# A helical minibinder for a DprA-like protein

The starting design is a 67-residue minibinder that lays two helices against DprA-like DNA processing chain A from Actinomycetes. Nothing here was tested at the bench: structures and binding effects alike are model predictions.

Target sequence: MPNPIPAEAASPYRILVTGSRSWTDWVTVWTALEDAIEQAHAQGYARYVVVHGGAKGADELAAKFCEDQAGWYSDYGNQTLTEECHPADWGAPCRPTCRHGYKIRADRTQYCPTAGVYRNQAMVDLGADLCLAFQVGNSKGTADCIRRAEKAGIPVRRYQPLRAALPERTDHA

Starting binder: VRPFVPPRNDPNVTYEDIKEFMEEFHEMMKEIPKTLPGEEPPPAFMEVREEFRAELRELRRRLRERQ

Backbone model:
Amino acid sequence: MPNPIPAEAASPYRILVTGSRSWTDWVTVWTALEDAIEQAHAQGYARYVVVHGGAKGADELAAKFCEDQAGWYSDYGNQTLTEECHPADWGAPCRPTCRHGYKIRADRTQYCPTAGVYRNQAMVDLGADLCLAFQVGNSKGTADCIRRAEKAGIPVRRYQPLRAALPERTDHA
Amino acid sequence: VRPFVPPRNDPNVTYEDIKEFMEEFHEMMKEIPKTLPGEEPPPAFMEVREEFRAELRELRRRLRERQ
């Protein structure tokens, strides 16, 4: 029988997190991540990367999970939990293919409203073994990331919040 | 060392009850003595962790059914 590949040489299990900026239910986010990691560990993984967009809401809660829980994985065996953050470049000029043009924030700075779409595609293009989606209602950014993940063949698990989300903000600043 | 406190057997479970239960469990996990590389956690602790996760799933189910 062939020798197993040493754990330190194995590719990490990549978990893509997408979700609404209004998502506040950290219990659901952290439980979903713990479940995904446990399942990956049962498959022989020992290194895990949480990939997210650095936004408020679900992304921030996933980042906090990594910060709070990484020590447990390293202190309790040969496991490693890290995060990989991909913030959108809202200040970048609109690409020539943008149909909307730039918009003005309350503080009068300019931004490109599709920067999040570009970031979502970039994250999906880097590859993931699993996508966890924390969508509130019909959040367009989360729906966009889900669609791109599905097109790339990444399995998507969708979650419902256990408590009310924050109201949708009309202020983009 | 904080004692592991199981949730009340209360049909009116709230999100805050679940949040506190999860916070207490995560704090307990931080108090476990560190293992050397390649060592496994004590079996009794793994049993407690499995019980916590099962109870957490049940509490979430009860809350979701009331919504």

Binder helix 1 runs along the target's Trp26, Val27, Trp30 and Trp72, and the following loop passes the target's Tyr76. Helix 2 faces the target's acidic Glu34, Asp35 and Glu38, then its Thr31 and Leu162. Each variant carries substitutions in the template, the best binder so far, and is compared with it.

## The connecting loop and its flanking helices

K34R leaves predicted binding essentially unchanged and is not kept. Both side chains rest against the target's Asp75. Arginine adds a salt bridge, to no evident benefit.

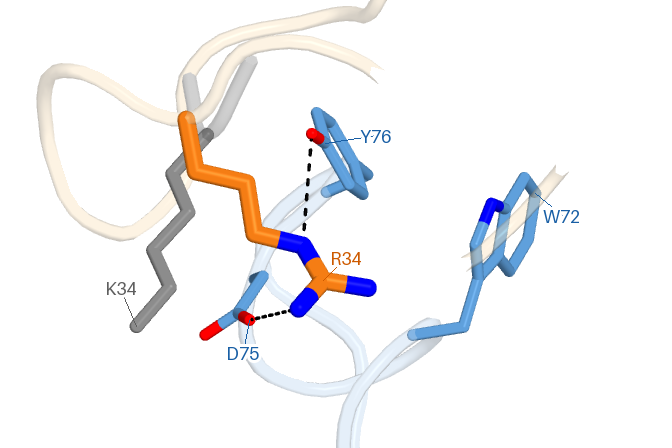
K34R near the target's Trp72, Asp75 and Tyr76, with the old side chain gray, the new one orange and target residues blue. Only one of the repeated predictions is pictured each time, with dashes for its possible hydrogen bonds; the text goes by what most predictions agree on, which may be fewer bonds.

K30A+E39R+F45D comes out far behind in the prediction and is dropped. In the template, Lys30 pairs with the target's Asp68, Phe45 lies against its Trp72, and Glu39 has no stable partner. The variant cannot be placed reliably. Losing an ion pair and putting a charge beside an aromatic ring are both plausible costs.

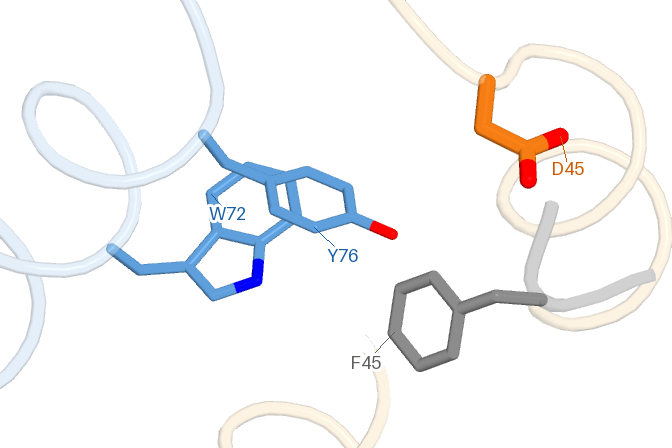
F45D, overlaid on the earlier design's pose, with the target's Trp72 and Tyr76.

With R57P, predicted binding is greatly reduced, so Arg57 stays. It forms a salt bridge with the target's Asp35, whereas the variant's placement is uncertain. Proline lacks both the charge and a backbone NH, so it probably disturbs helix 2 as well.

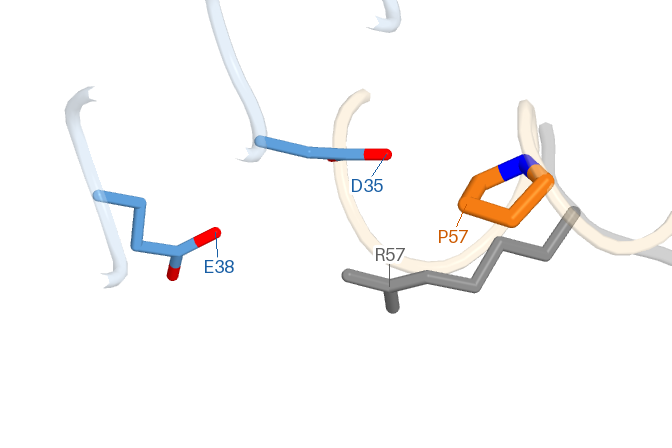
R57P beside the target's Asp35 and Glu38.

R49L comes out behind in the prediction and is set aside. Binder Arg49 pairs with the target's Glu38 and leans on its Trp72. Leucine cannot supply the charge, which may matter in this template, though the model finds no dependable binding mode to inspect.

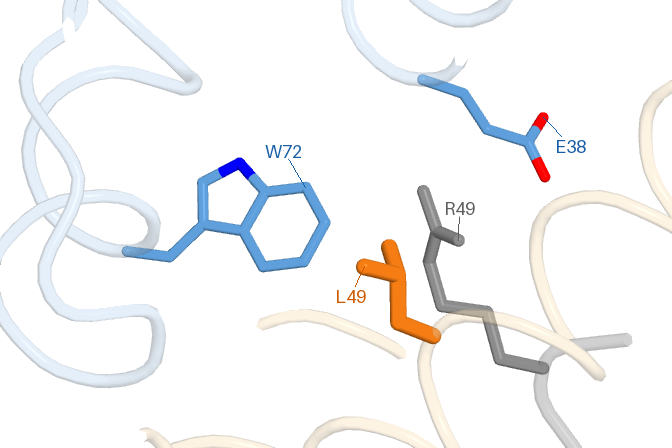
R49L with the target's Glu38 and Trp72.

I18H+P41L+F45R also reduces predicted binding and is discarded. Binder Ile18 grazes the target's Val27, while Pro41 and Phe45 cover its Tyr76 and Trp72. Polar replacements for Ile18 and Phe45 may suit these surfaces poorly, but the variant's position is unresolved and no single cause can be identified.

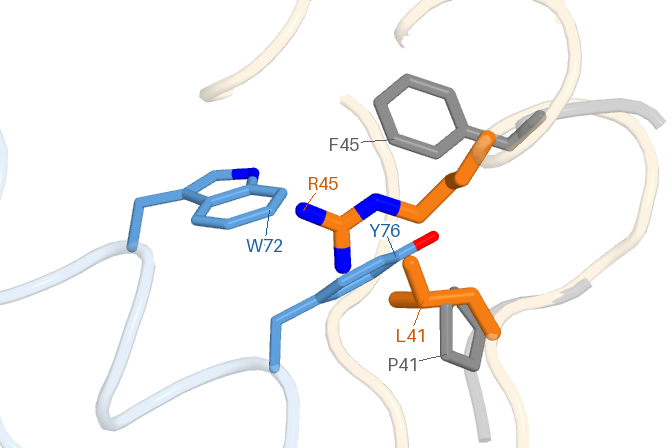
P41L and F45R, superimposed on the earlier design's pose, with the target's Trp72 and Tyr76.

## The face around the target's Trp26 and Thr31

R60Q improves predicted binding and becomes the template. Arginine lies against the target's Thr31 and Leu162. Glutamine keeps that packing, reaches the target's Val27 and hydrogen-bonds to Thr31, while binder Arg64 gains a hydrogen bond to the target's Thr28. A shorter, neutral amide seems to suit this uncharged patch.

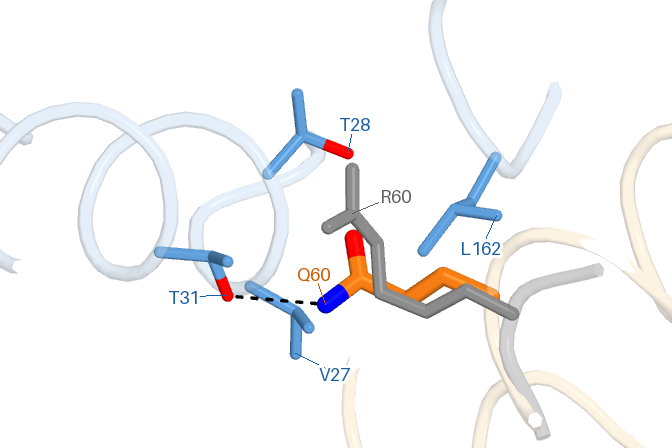
R60Q among the target's Val27, Thr28, Thr31 and Leu162.

K19E+H26Y+P33R comes out ahead in the prediction and is carried forward. Where lysine only packed, binder Glu19 hydrogen-bonds to the target's Trp26 and pairs with its Arg163. Binder Tyr26 keeps histidine's contacts with the target's Trp30, Gln69 and Glu34, and its larger ring also reaches Trp26. Binder Pro33 only brushed the target's Tyr76, but Arg33 lies along Gly71, Trp72 and Tyr76 and forms a salt bridge with Asp75. Any of these could contribute.

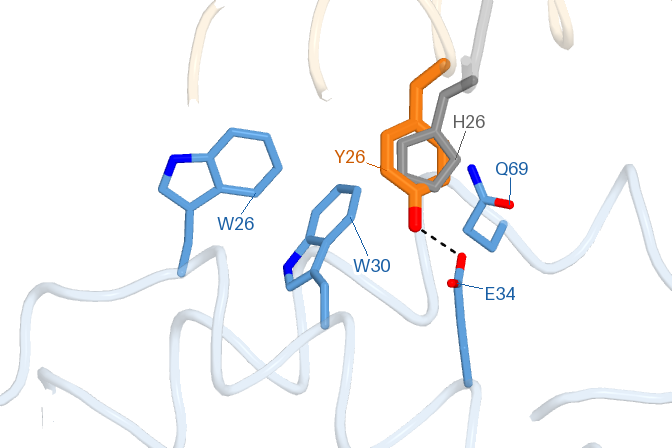
H26Y with the target's Trp26, Trp30, Glu34 and Gln69.

Predicted binding is sharply reduced by Y15H+E40R+R64L, which is not adopted. Binder Tyr15 hydrogen-bonds to the target's Asp25 and the backbone of Trp26 and Val27, whereas the smaller histidine retains only packing on Leu162 and Arg163. Binder Leu64 loses arginine's hydrogen bonds to the target's Thr28 and Gln160 backbone, and position 40 stays peripheral. The shrunken contact at position 15 is a likely, though unisolated, cause.

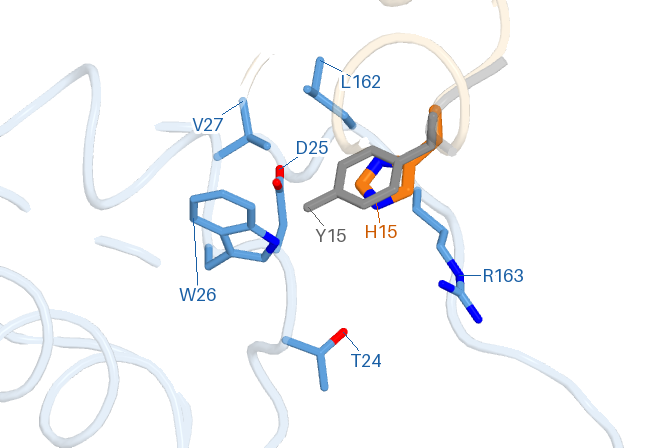
Y15H with the target's Asp25, Trp26, Val27, Leu162 and Arg163.

## The target's aromatic patches and Leu162

L36I+F45V+M46N makes little difference to predicted binding, and the template stands. Binder residue 36 bonds to the target's Tyr76 through its backbone, which isoleucine preserves. Val45 and Asn46 give up most of their predecessors' packing on the target's Trp72, suggesting that this packing is dispensable here.

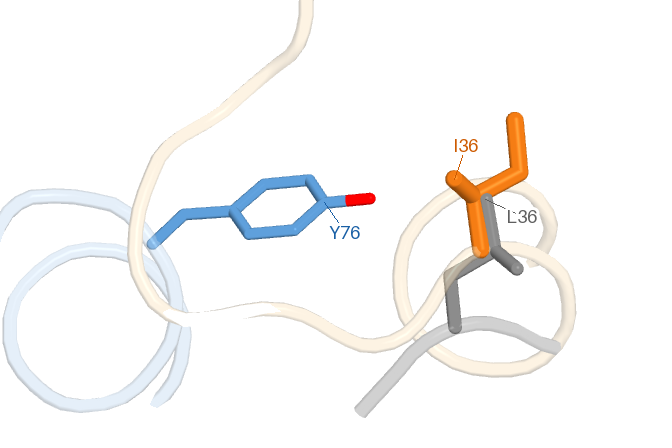
L36I next to the target's Tyr76.

E40P+R49L+R64A comes out about level in the prediction and is not retained. Binder position 40 remains marginal, and Ala64 loses arginine's hydrogen bonds and most of its contact with the target's Leu162. Leu49 packs on the target's Trp72, which Arg49 hardly reaches in this template. The earlier cost of R49L therefore appears to depend on context, and tolerance of Ala64 points further toward Y15H in the earlier large loss.

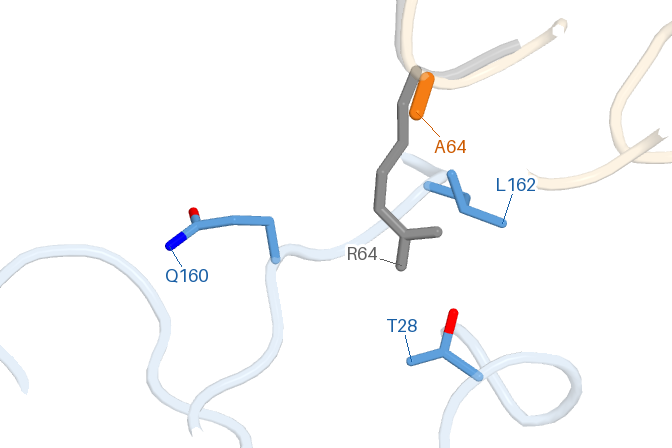
R64A with the target's Thr28, Gln160 and Leu162.

Predicted binding improves with P6V+I18L+M22A, the next template. Binder position 6 has no steady target contact before or after. Leu18 still meets the target's Val27, and Ala22 still meets its Trp26 and Val27. Elsewhere, binder Arg33 gains a hydrogen bond to the target's Gly71 backbone, while Tyr15 and Gln60 lose packing on Val27. Small alanine might let the helix settle, but the contacts offer no clear explanation.

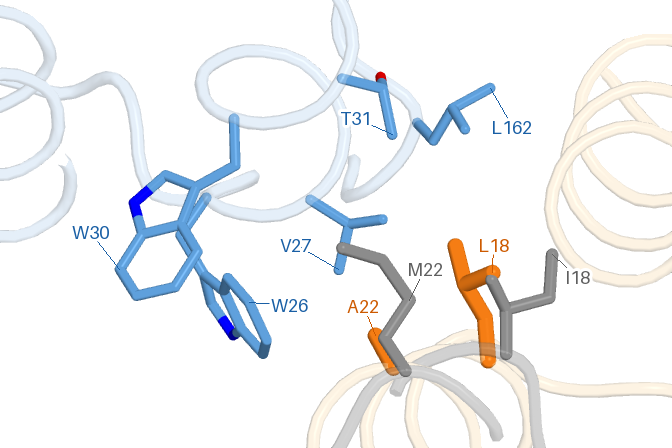
M22A and I18L near the target's Trp26, Val27 and Trp30.

Y15W gives no real change in predicted binding, so tyrosine remains. Tryptophan forfeits tyrosine's hydrogen bonds but packs more broadly, adding the target's Trp26 and Val27 to Asp25, Leu162 and Arg163. A large aromatic ring may matter more than the hydroxyl.

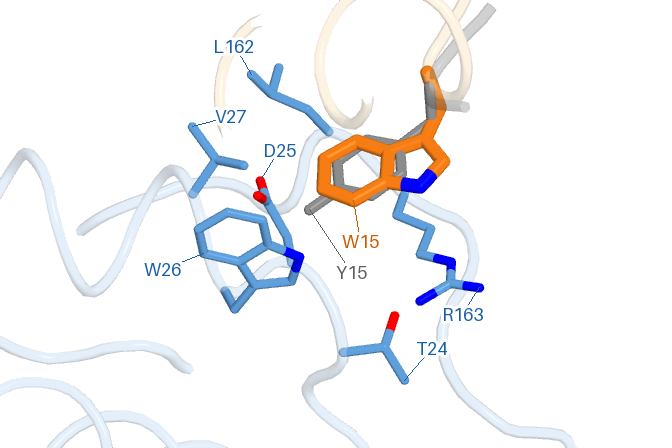
Y15W with the target's Asp25, Trp26, Val27, Leu162 and Arg163.

For E20R+M29Q+A44E, predicted binding is about the same, and the variant is passed over. Binder positions 20 and 44 make no lasting target contacts. Gln29 keeps methionine's packing on the target's Trp72 and adds a hydrogen bond to its Gln69, while binder Arg33 loses its bond to Gly71. These changes may offset each other.

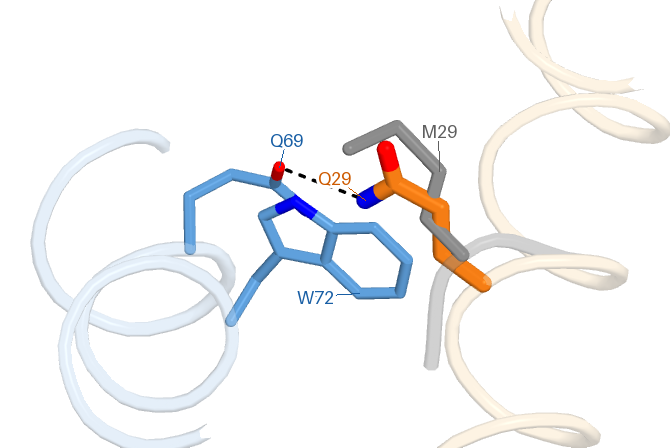
M29Q beside the target's Gln69 and Trp72.

## The acidic patch and the periphery

V6K+D17Q+F25Y+L36F comes out ahead in the prediction and takes over as template. Binder positions 6 and 17 remain without steady target partners, and Phe36 keeps the backbone bond to the target's Tyr76. Binder Phe25 only skimmed the target's Glu34, but Tyr25 packs and hydrogen-bonds there, and binder Arg49 also gains a salt bridge to it. A hydroxyl donor suits a carboxylate, making F25Y a plausible contributor, although it is never tested alone.

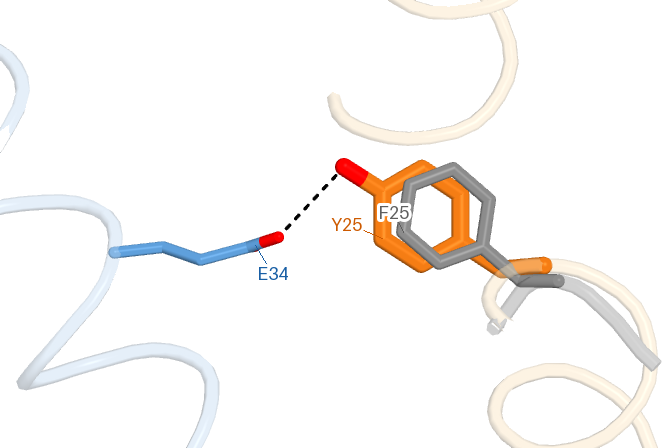
F25Y beside the target's Glu34.

E39R leaves predicted binding much as it was and is not taken up. Either side chain only skirts the target's Tyr76, so the charge at this loop position seems unimportant.

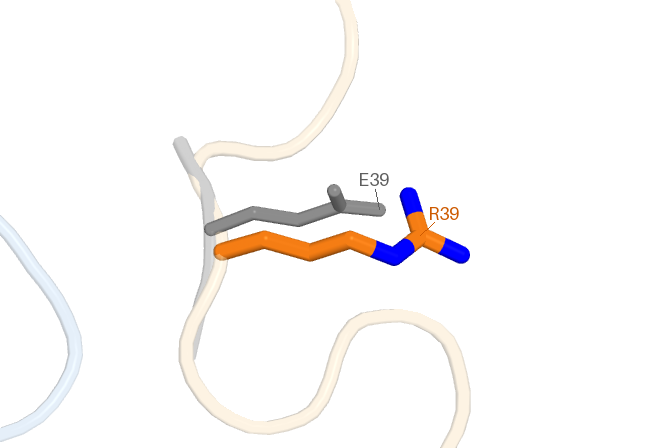
E39R, with no target residue near enough to be drawn.

P3R+E39R+R49L likewise comes out even in the prediction, leaving the template in place. Binder positions 3 and 39 contribute little contact. Leu49 keeps arginine's packing on the target's Trp72 but loses its salt bridges to Glu34 and Glu38. The interface now appears less reliant on this charge than it was at the start.

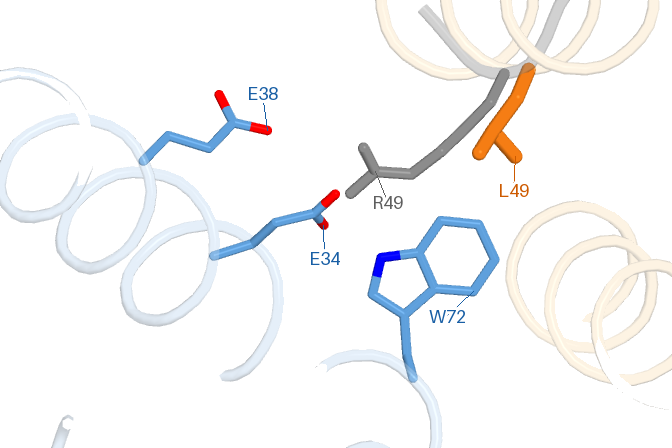
R49L with the target's Glu34, Glu38 and Trp72.

Y25R+Y26I+R57K+L63F reduces predicted binding and is rejected. Binder Arg25 trades tyrosine's packing and hydrogen bond for a salt bridge with the target's Glu34. Ile26 still touches the target's Trp26 and Trp30 but loses Glu34 and Gln69. Binder Lys57 and Phe63 preserve the contacts with the target's Asp35 and Leu162. Removing the tyrosines is a reasonable suspect, though binder Glu19 also loses its salt bridge to the target's Arg163.

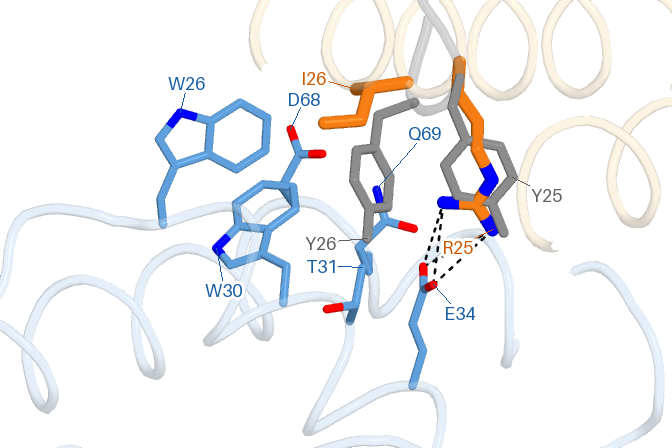
Y26I and Y25R with the target's Trp26, Trp30, Glu34 and Gln69.

## What the target wants

The best design combines R60Q, K19E+H26Y+P33R, P6V+I18L+M22A and V6K+D17Q+F25Y+L36F. It comes out far ahead of the start in the prediction, with a confidently modelled interface.

Final binder: VRPFVKPRNDPNVTYEQLEEFAEEYYEMMKEIRKTFPGEEPPPAFMEVREEFRAELRELQRRLRERQ

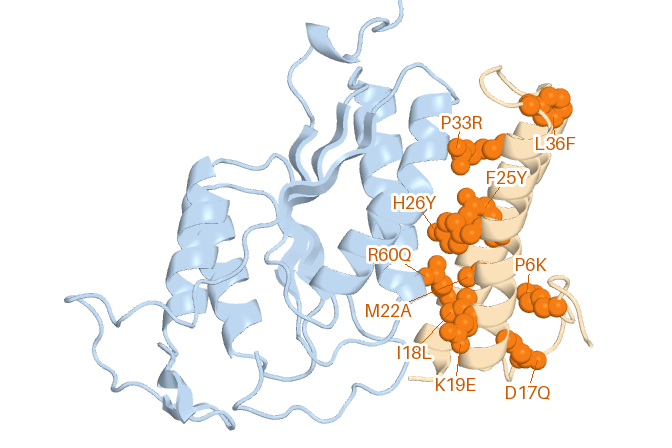
The final complex, with the target pale blue, the binder pale orange and side chains that differ from the start as orange spheres.

On helix 1, the predictions favor a large aromatic at binder position 15, against the target's Asp25, Leu162 and Arg163, and nonpolar Leu18 and Ala22 over its Val27. They also favor tyrosines at 25 and 26, bonding to the target's Glu34, with Glu19 opposite its Arg163 and Arg33 opposite its Asp75. These preferences come mostly from grouped substitutions.

On helix 2, the clearest single predicted gain is neutral Gln60 against the target's Thr31. Binder Arg49, Arg53 and Arg57 complement the acidic patch, although Arg49 is replaceable in later templates and Arg53 is never varied.

The predictions argue against proline at 57 and, less directly, against histidine at 15, charge at 45 and removing both tyrosines at 25 and 26. Arginine at the peripheral positions 34 and 39 brings no predicted gain.